# Substitutions in an antibody Fv against CopZ

The target was the bacterial copper chaperone CopZ: METIKFKVTGMSCEHCVKRVEESVLTINGVEKVKVHLKKGIAKVKYNQQLATPAKINDAVIAAGYEASIVE

The starting Fv, numbered sequentially along its heavy (H:) and light (L:) chains, was: VH: QVQLVQSGAEVKKPGSSVKVSCKASGGTSNNYEIGWVRQAPGQGLEWVGSVLLYSGRTNYARKFQGRVTITADKSSNIAYMELTSLRFEDTAVYYCAREKLGSDDDGTSSSTRALDVWGQGTTVTVSS VL: QSALTQPPSASGSPGQSVTISCTGTYNDIGRASFVSWYQQHAGKVPKLMIFEANKRASGVPDRFSGSKSGNTASLTVSGLQAEDEADYYCSSYDFGTLTDVFGGGTKLTVL

Here is the predicted structure of the unmutated complex.
Amino acid sequence: METIKFKVTGMSCEHCVKRVEESVLTINGVEKVKVHLKKGIAKVKYNQQLATPAKINDAVIAAGYEASIVE
Amino acid sequence: QVQLVQSGAEVKKPGSSVKVSCKASGGTSNNYEIGWVRQAPGQGLEWVGSVLLYSGRTNYARKFQGRVTITADKSSNIAYMELTSLRFEDTAVYYCAREKLGSDDDGTSSSTRALDVWGQGTTVTVSS
Amino acid sequence: QSALTQPPSASGSPGQSVTISCTGTYNDIGRASFVSWYQQHAGKVPKLMIFEANKRASGVPDRFSGSKSGNTASLTVSGLQAEDEADYYCSSYDFGTLTDVFGGGTKLTVL
């Protein structure tokens, strides 16, 4: 299990938390998504044998936001 | 204090439809998911579906797909559940309930999928 | 019919501990901590007792505890009291169907 941070741009309200979370949770191996709305940070706990940071980043982009890995 | 108030009891004939309302009051968060759960007499709890009140996004249990429509009016904080083509086995108490939002010490939040505030229930009886 | 399996009944004497199990799969119990437990007294609305597998809801006595191991979640009621006699339901989110599911329920009898 690993935890990774993403900087997420464009989250302006609390429903954005649900949108990001739901998109990232579609990635098999993702177990928990926590969002700090004010800082624009998503913390993702995942099984590195099933998911990759690149796939998770793509899911945040698919939710309609800009995202980059922070580590 | 958040409260959920549901519309009154309904008696319906087979083949008809019912629409139950659920008004949420007292909360300050816009990130509430409203779930619908039913309980037939002497039976357990059964998840019907849910709606994210702010956006209107819905999910339905497979058993009800095609017969249930859940909607939301975010301006009034009312959720609705409509069940069509009613059958005798649809006789149940129908609850709405609100999702609890999880918070951590680091200022992050997340879904819990837990239903912390429940409406009083609406009895729907399907009889001829 | 429930995707989550609970024993249909459980019992204990006052002061004892009782554990109720809730068994599913990786996609509903094992993957994430979306497990909740509800108490329902006869004729009453359900009450949230445990959320996120092991966190007590507000106002719930600490003799109620939750845990999860693999694909099985557990509710433990210690120091059993007469008012604990009720039906108990687990629930979780099923990633296979993208919907919530309930267990079939357990009737807890205090002897």

All structures and binding effects described here were predicted by computation, and none was measured.

## Candidate 1: H:S109A, H:S110D and L:F95L

Scoring placed H:S109A, H:S110D and L:F95L together far below the starting design in predicted binding. H:Ser109 had made a backbone-to-backbone hydrogen bond with CopZ Val35 (target residues carry no prefix), H:Ser110 had hydrogen-bonded to Lys32, and L:Phe95 had rested against Leu25. The variant could not be placed reliably, and no single substitution could be blamed. The starting design remained the parent sequence, which changed only when a candidate improved on it.

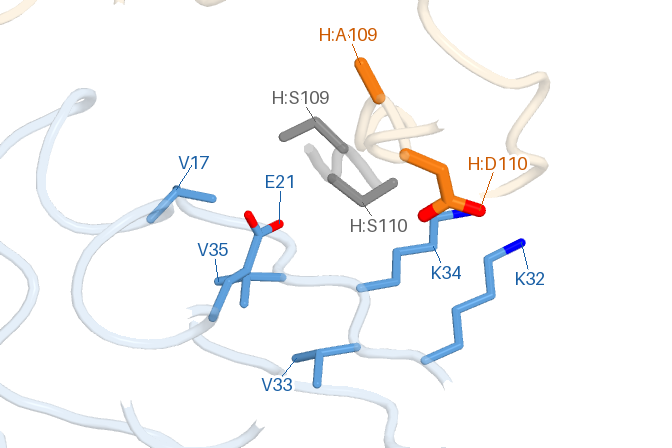
H:S110D and H:S109A are shown near Lys32, Lys34 and Val35, with old side chains gray, new ones orange and target residues blue. Dashes in these pictures mark polar contacts in a single prediction; only those that persist from model to model count as bonds in the text.

## Candidate 2: H:N31D

The computed binding call for H:N31D was essentially no change. In CDR-H1, H:Asn31 had packed against Glu14, whereas the aspartate only grazed Glu14, Cys16, Val17 and Lys18. That packing seemed to count for little, and the substitution was not kept.

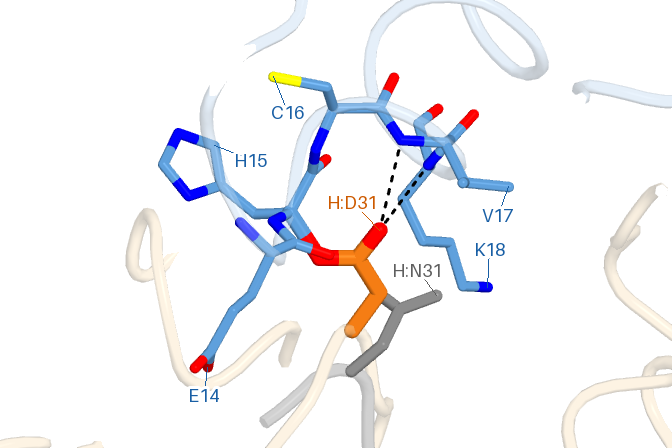
H:N31D is shown with target residues Glu14 through Lys18.

## Candidate 3: H:S109G

Predicted engagement of CopZ by the H:S109G variant waned sharply. The serine in CDR-H3 had bonded to Val35 through its backbone, which glycine could in principle also do, yet no dependable binding mode emerged. Glycine may have left the loop too flexible to align with the target's strand. The parent sequence stood.

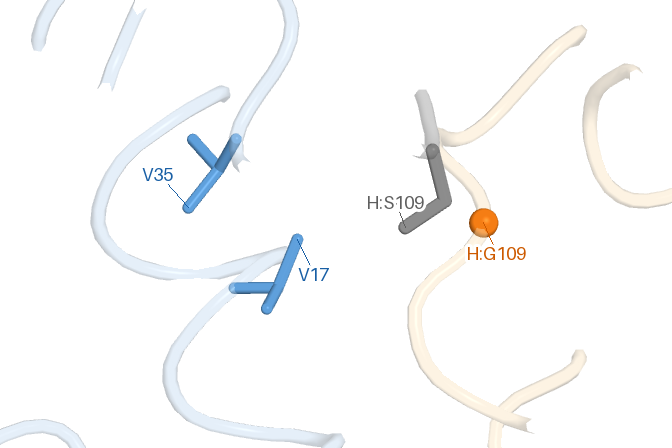
H:S109G is shown with Val17 and Val35 of the target.

## Candidate 4: H:S29K

In the H:S29K variant, modelled binding was about as strong as in the parent sequence. The hydrogen bond from H:Ser29 to Glu14 disappeared, and lysine found no lasting partner despite its complementary charge. Meanwhile H:Asn30 replaced H:Asn31 against Glu14, suggesting that CDR-H1 could rearrange at little cost. The lysine was not retained.

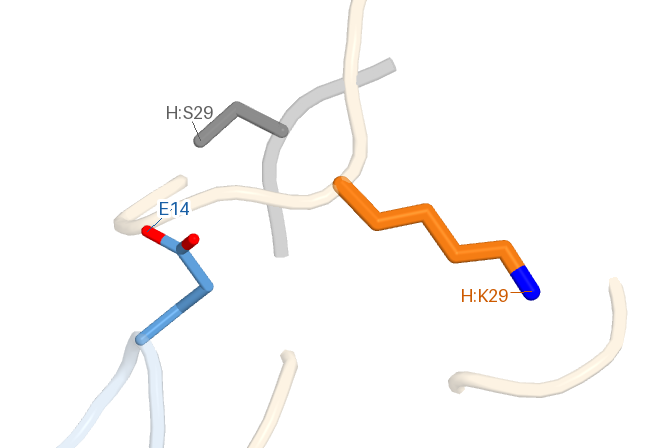
H:S29K is shown with Glu14 of the target.

## Candidate 5: H:Y54H, H:S109Q and H:R113K

Scoring put the combination of H:Y54H, H:S109Q and H:R113K above the parent sequence in predicted binding. H:His54 in CDR-H2 lay against His15 as the tyrosine had, H:Gln109 preserved the backbone bond to Val35, and H:Lys113 in CDR-H3 still held a positive charge near Lys18. These unchanged contacts did not explain the gain, nor could any one substitution be credited. All three were carried forward as the new parent sequence.

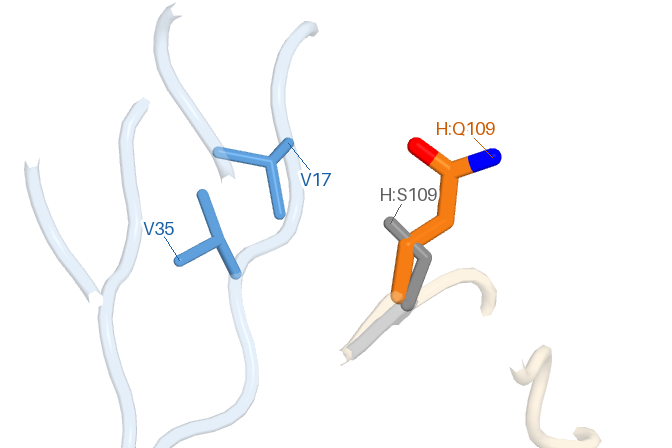
H:S109Q is shown with Val17 and Val35 of the target.

## Candidate 6: H:S29I, H:G107S and H:Q109R

The binding call for H:S29I, H:G107S and H:Q109R was a large predicted loss. Previously H:Ser29 had bonded to Glu14, H:Gly107 had brushed Val35 and His36, and H:Gln109 had paired with the Val35 backbone. The variant gave no trustworthy complex and was dropped. Arginine may have been unwelcome beside a lysine-rich strand, or serine may have strained the loop, but the effects could not be separated.

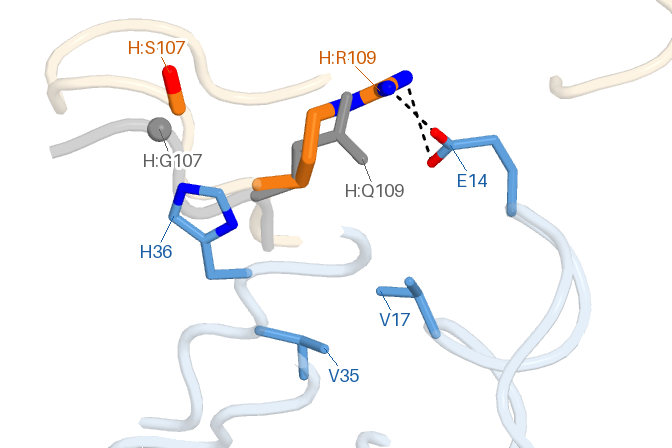
H:Q109R and H:G107S are shown with Val17, Val35 and His36.

## Candidate 7: H:S29L

Modelled engagement by the H:S29L variant persisted nearly unchanged. Leucine gave up the serine's hydrogen bond to Glu14 and made no stable contact in return. Like the earlier lysine, it suggested that this bond was dispensable. The parent sequence kept its serine.

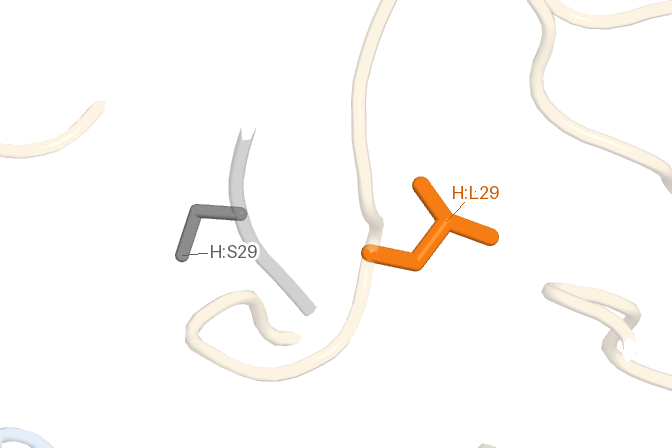
H:S29L is shown with the old binder laid onto the new pose and no target residue close enough to draw.

## Candidate 8: L:A32R

In the L:A32R variant, binding was predicted to be far weaker than in the parent sequence. L:Ala32 in CDR-L1 had only skimmed Glu31. Arginine might have formed a salt bridge there, but the Fv could no longer be positioned with confidence. Perhaps the long side chain did not fit, or its charge disturbed neighbouring L:Arg31, which had bonded to the backbone of Leu25, Ile27 and Val30. Alanine stayed.

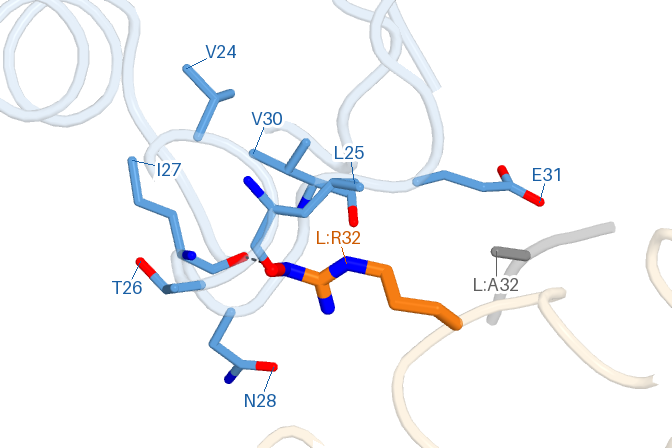
L:A32R is shown with Leu25, Ile27, Val30 and Glu31.

## Candidate 9: H:S110K

Scoring of H:S110K placed its predicted binding far below that of the parent sequence. H:Ser110 had hydrogen-bonded to Lys32 and leaned on Lys34. The variant's placement was too uncertain to read contacts from, but a third lysine beside those two plausibly brought both crowding and repulsion. It was discarded.

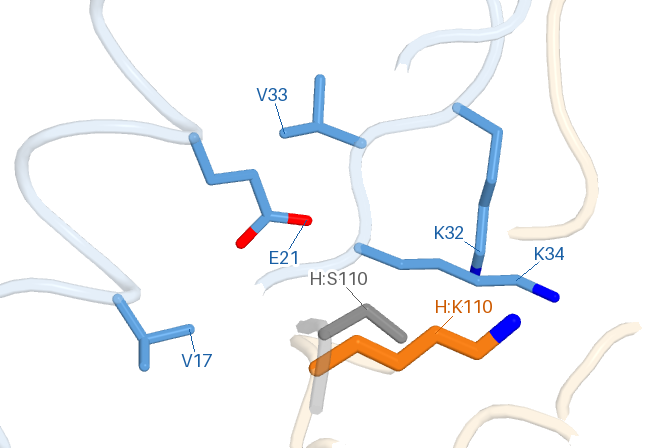
H:S110K, laid onto the earlier design's pose, is shown with Lys32, Val33 and Lys34.

## Candidate 10: H:Q109W, H:S110E and L:F95M

The computed call for H:Q109W, H:S110E and L:F95M was a large loss of binding. The replaced residues had contacted Val35, the Lys32 and Lys34 pair, and Leu25, respectively, and no convincing arrangement was found without them. As in the first candidate, an acid at H:110 looked complementary to the lysines, but the accompanying substitutions obscured its own effect. None was kept.

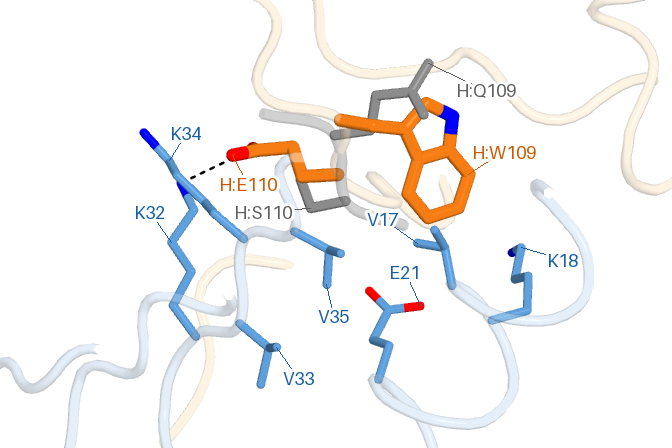
H:Q109W and H:S110E are shown with Val17, Lys32, Lys34 and Val35.

## Candidate 11: H:L52D

Predicted engagement by the H:L52D variant waned. H:Leu52 in CDR-H2 had packed against Lys18, while aspartate hardly reached it and formed no salt bridge. Closer contact between L:Ala32 and Glu31 did not compensate. Since Lys18 already had acidic partners in H:Glu33 and H:Glu99, a nonpolar surface for its aliphatic stem was probably more useful than another charge. Leucine was retained.

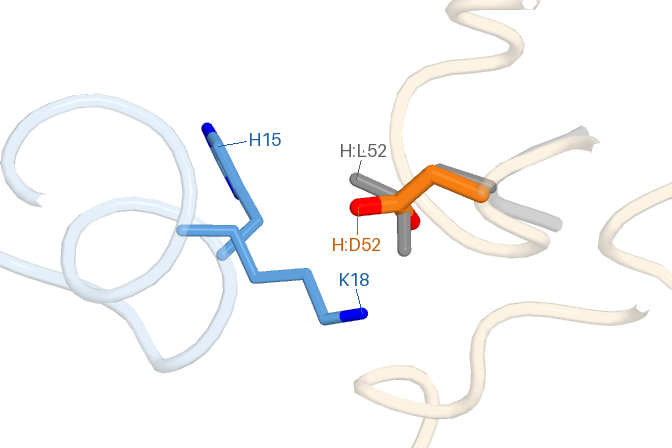
H:L52D is shown with His15 and Lys18.

## Candidate 12: L:F34H

In the L:F34H variant, the modelled hold on CopZ was much weaker than in the parent sequence. L:Phe34 in CDR-L1 had pressed against Leu25 on the target's helix, and the smaller, more polar histidine made only glancing contact. H:Arg57 no longer sat near the like charge of Lys18, but any relief was apparently outweighed by the lost hydrophobic packing. The substitution was dropped.

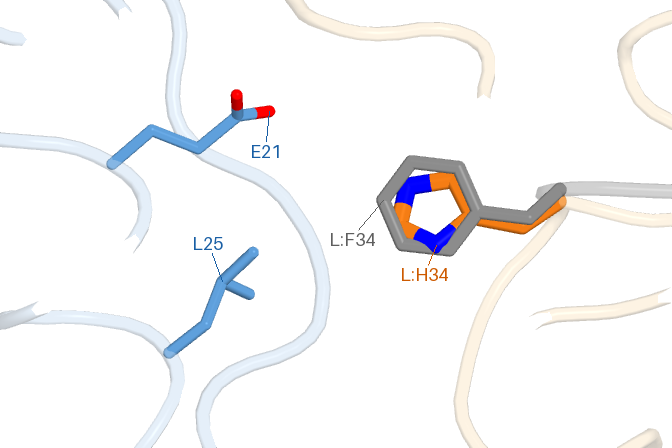
L:F34H is shown with Glu21 and Leu25.

## Candidate 13: H:T108Y

Scoring placed H:T108Y above the parent sequence in predicted binding. H:Thr108 in CDR-H3 had covered Lys34, Val35 and His36; tyrosine kept those contacts and reached Ile41 and Lys43 on the neighbouring strand. H:Asp106 exchanged its salt bridge with Lys43 for a backbone hydrogen bond to His36, and H:Gln109 settled against Val17. The ring's broader coverage of the sheet was the likeliest source of the gain. This variant became the parent sequence.

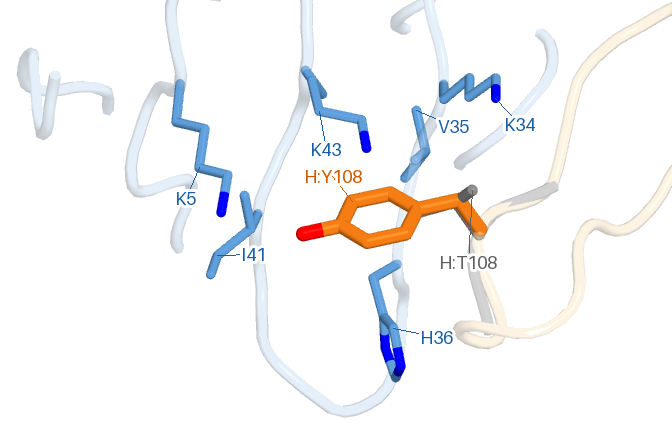
H:T108Y is shown with Lys34, Val35, His36, Ile41 and Lys43.

## Candidate 14: H:Y108I

The binding call for H:Y108I was a steep predicted loss. Tyrosine had spanned two strands, whereas isoleucine yielded no reliable complex. Shorter reach was unlikely to be the whole reason, because threonine, also short and β-branched, had been tolerated. This partly charged surface may have preferred a side chain with some polarity, which both threonine and tyrosine offered. Tyrosine stayed.

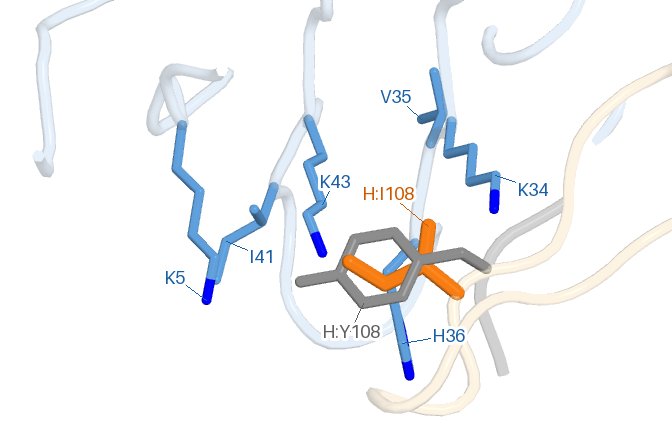
H:Y108I is shown with Lys34, His36, Ile41 and Lys43.

## Candidate 15: H:G107A, H:S110A and L:F95Y

Computed engagement by the variant carrying H:G107A, H:S110A and L:F95Y weakened. H:Ala107 packed against His36, which glycine had only brushed, and L:Tyr95 in CDR-L3 maintained the contact with Leu25. H:Ala110 still met Lys34 but lacked the hydroxyl that had bonded to Lys32. That missing bond was a plausible cause, although it was not tested alone. The parent sequence was unchanged.

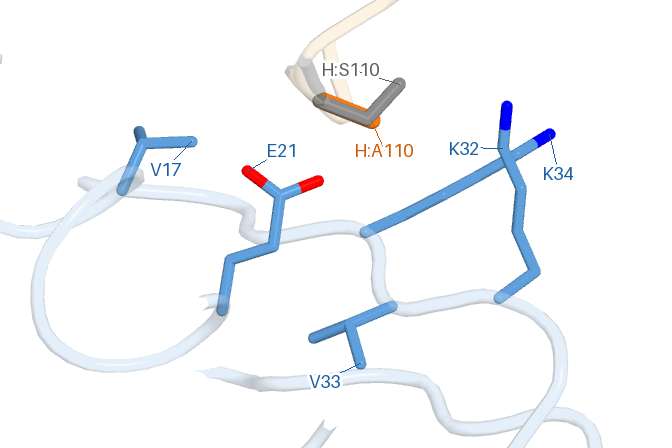
H:S110A is shown with Lys32, Val33 and Lys34.

## Candidate 16: H:S111H

In the H:S111H variant, predicted binding was far weaker than in the parent sequence. H:Ser111 in CDR-H3 had hydrogen-bonded to both Lys18 and Glu21, with an additional backbone bond to Glu21. Histidine kept the bonds to Glu21 and packed against both residues, but the bond to Lys18 vanished and H:Gln109 lost its contact with Val17. The bulkier ring may have pushed the loop away from the helix. Serine was kept.

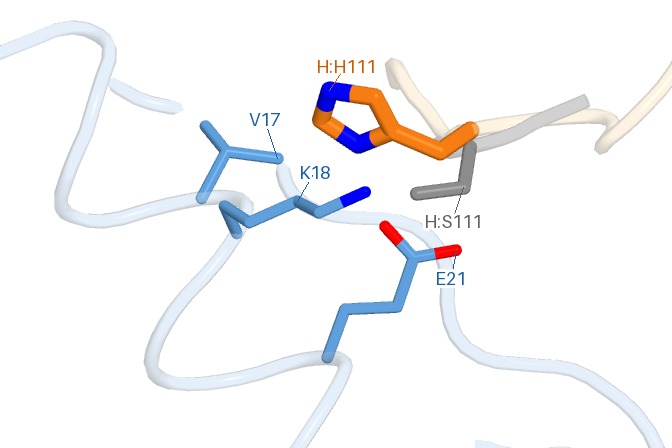
H:S111H is shown with Val17, Lys18 and Glu21.

## Candidate 17: H:N30A

Scoring left H:N30A roughly level with the parent sequence in predicted binding. Neither asparagine nor alanine at this CDR-H1 position touched CopZ consistently, which fitted the neutral result. The substitution was not adopted.

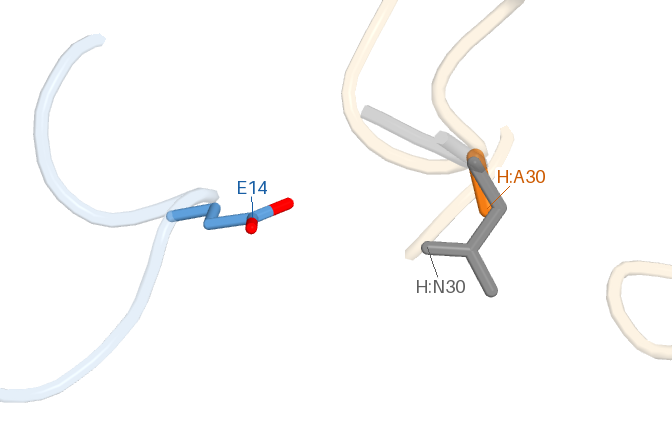
H:N30A is shown with Glu14 of the target.

## The final design and what CopZ wanted from a binder

The best design overall was candidate 13: VH: QVQLVQSGAEVKKPGSSVKVSCKASGGTSNNYEIGWVRQAPGQGLEWVGSVLLHSGRTNYARKFQGRVTITADKSSNIAYMELTSLRFEDTAVYYCAREKLGSDDDGYQSSTKALDVWGQGTTVTVSS VL: QSALTQPPSASGSPGQSVTISCTGTYNDIGRASFVSWYQQHAGKVPKLMIFEANKRASGVPDRFSGSKSGNTASLTVSGLQAEDEADYYCSSYDFGTLTDVFGGGTKLTVL

It carried H:Y54H, H:T108Y, H:S109Q and H:R113K. Its predicted binding was far better than that of the starting design, and its interface was modelled with moderate confidence.

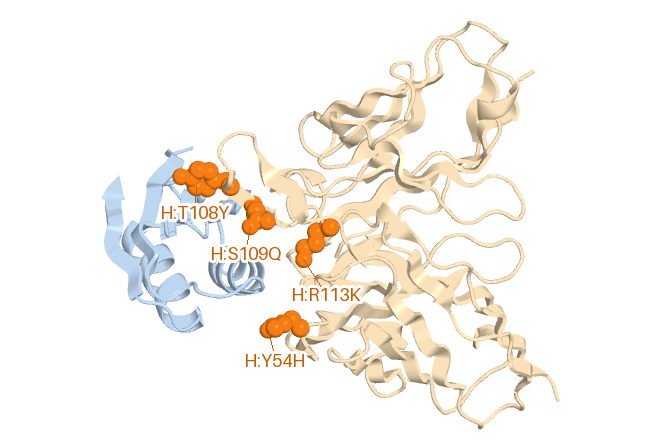
The whole final complex is shown with CopZ pale blue, the Fv pale orange and the side chains that differ from the start as orange spheres.

The predictions favored a CDR-H3 that lay along the target's strand from Lys32 to His36 while also touching the helix. Tyrosine was the best residue tried at H:108, where it reached across the sheet. Serine or glutamine at H:109 supported the backbone bond to Val35, and small hydroxyl side chains suited H:110 and H:111, bonding to Lys32, Lys18 and Glu21.

On the helix, they favored nonpolar packing alongside paired charges. Leu25 was met by L:Phe34 and L:Phe95, although only the former was tested alone. Lys18 was better served by leucine than by aspartate at H:52, with H:Glu33 and H:Glu99 supplying the salt bridges. The final model also paired H:Arg57 with Glu22, H:Asp104 with Lys34, L:Glu52 with Lys32 and L:Arg31 with the target backbone, but those positions were never varied. H:His54, which packed against and bonded to His15, arrived with H:Gln109 and H:Lys113, so their individual worth remained unknown.

The substitutions to avoid, by these predictions, were isoleucine at H:108, glycine at H:109, lysine at H:110, histidine at H:111 or L:34, aspartate at H:52 and arginine at L:32. Single substitutions at H:29 through H:31 made little difference. No candidate that added a charge next to an opposite one on CopZ improved predicted binding, and both gains came with the backbone bond to Val35, the two serines and the aromatic cover of Leu25 intact.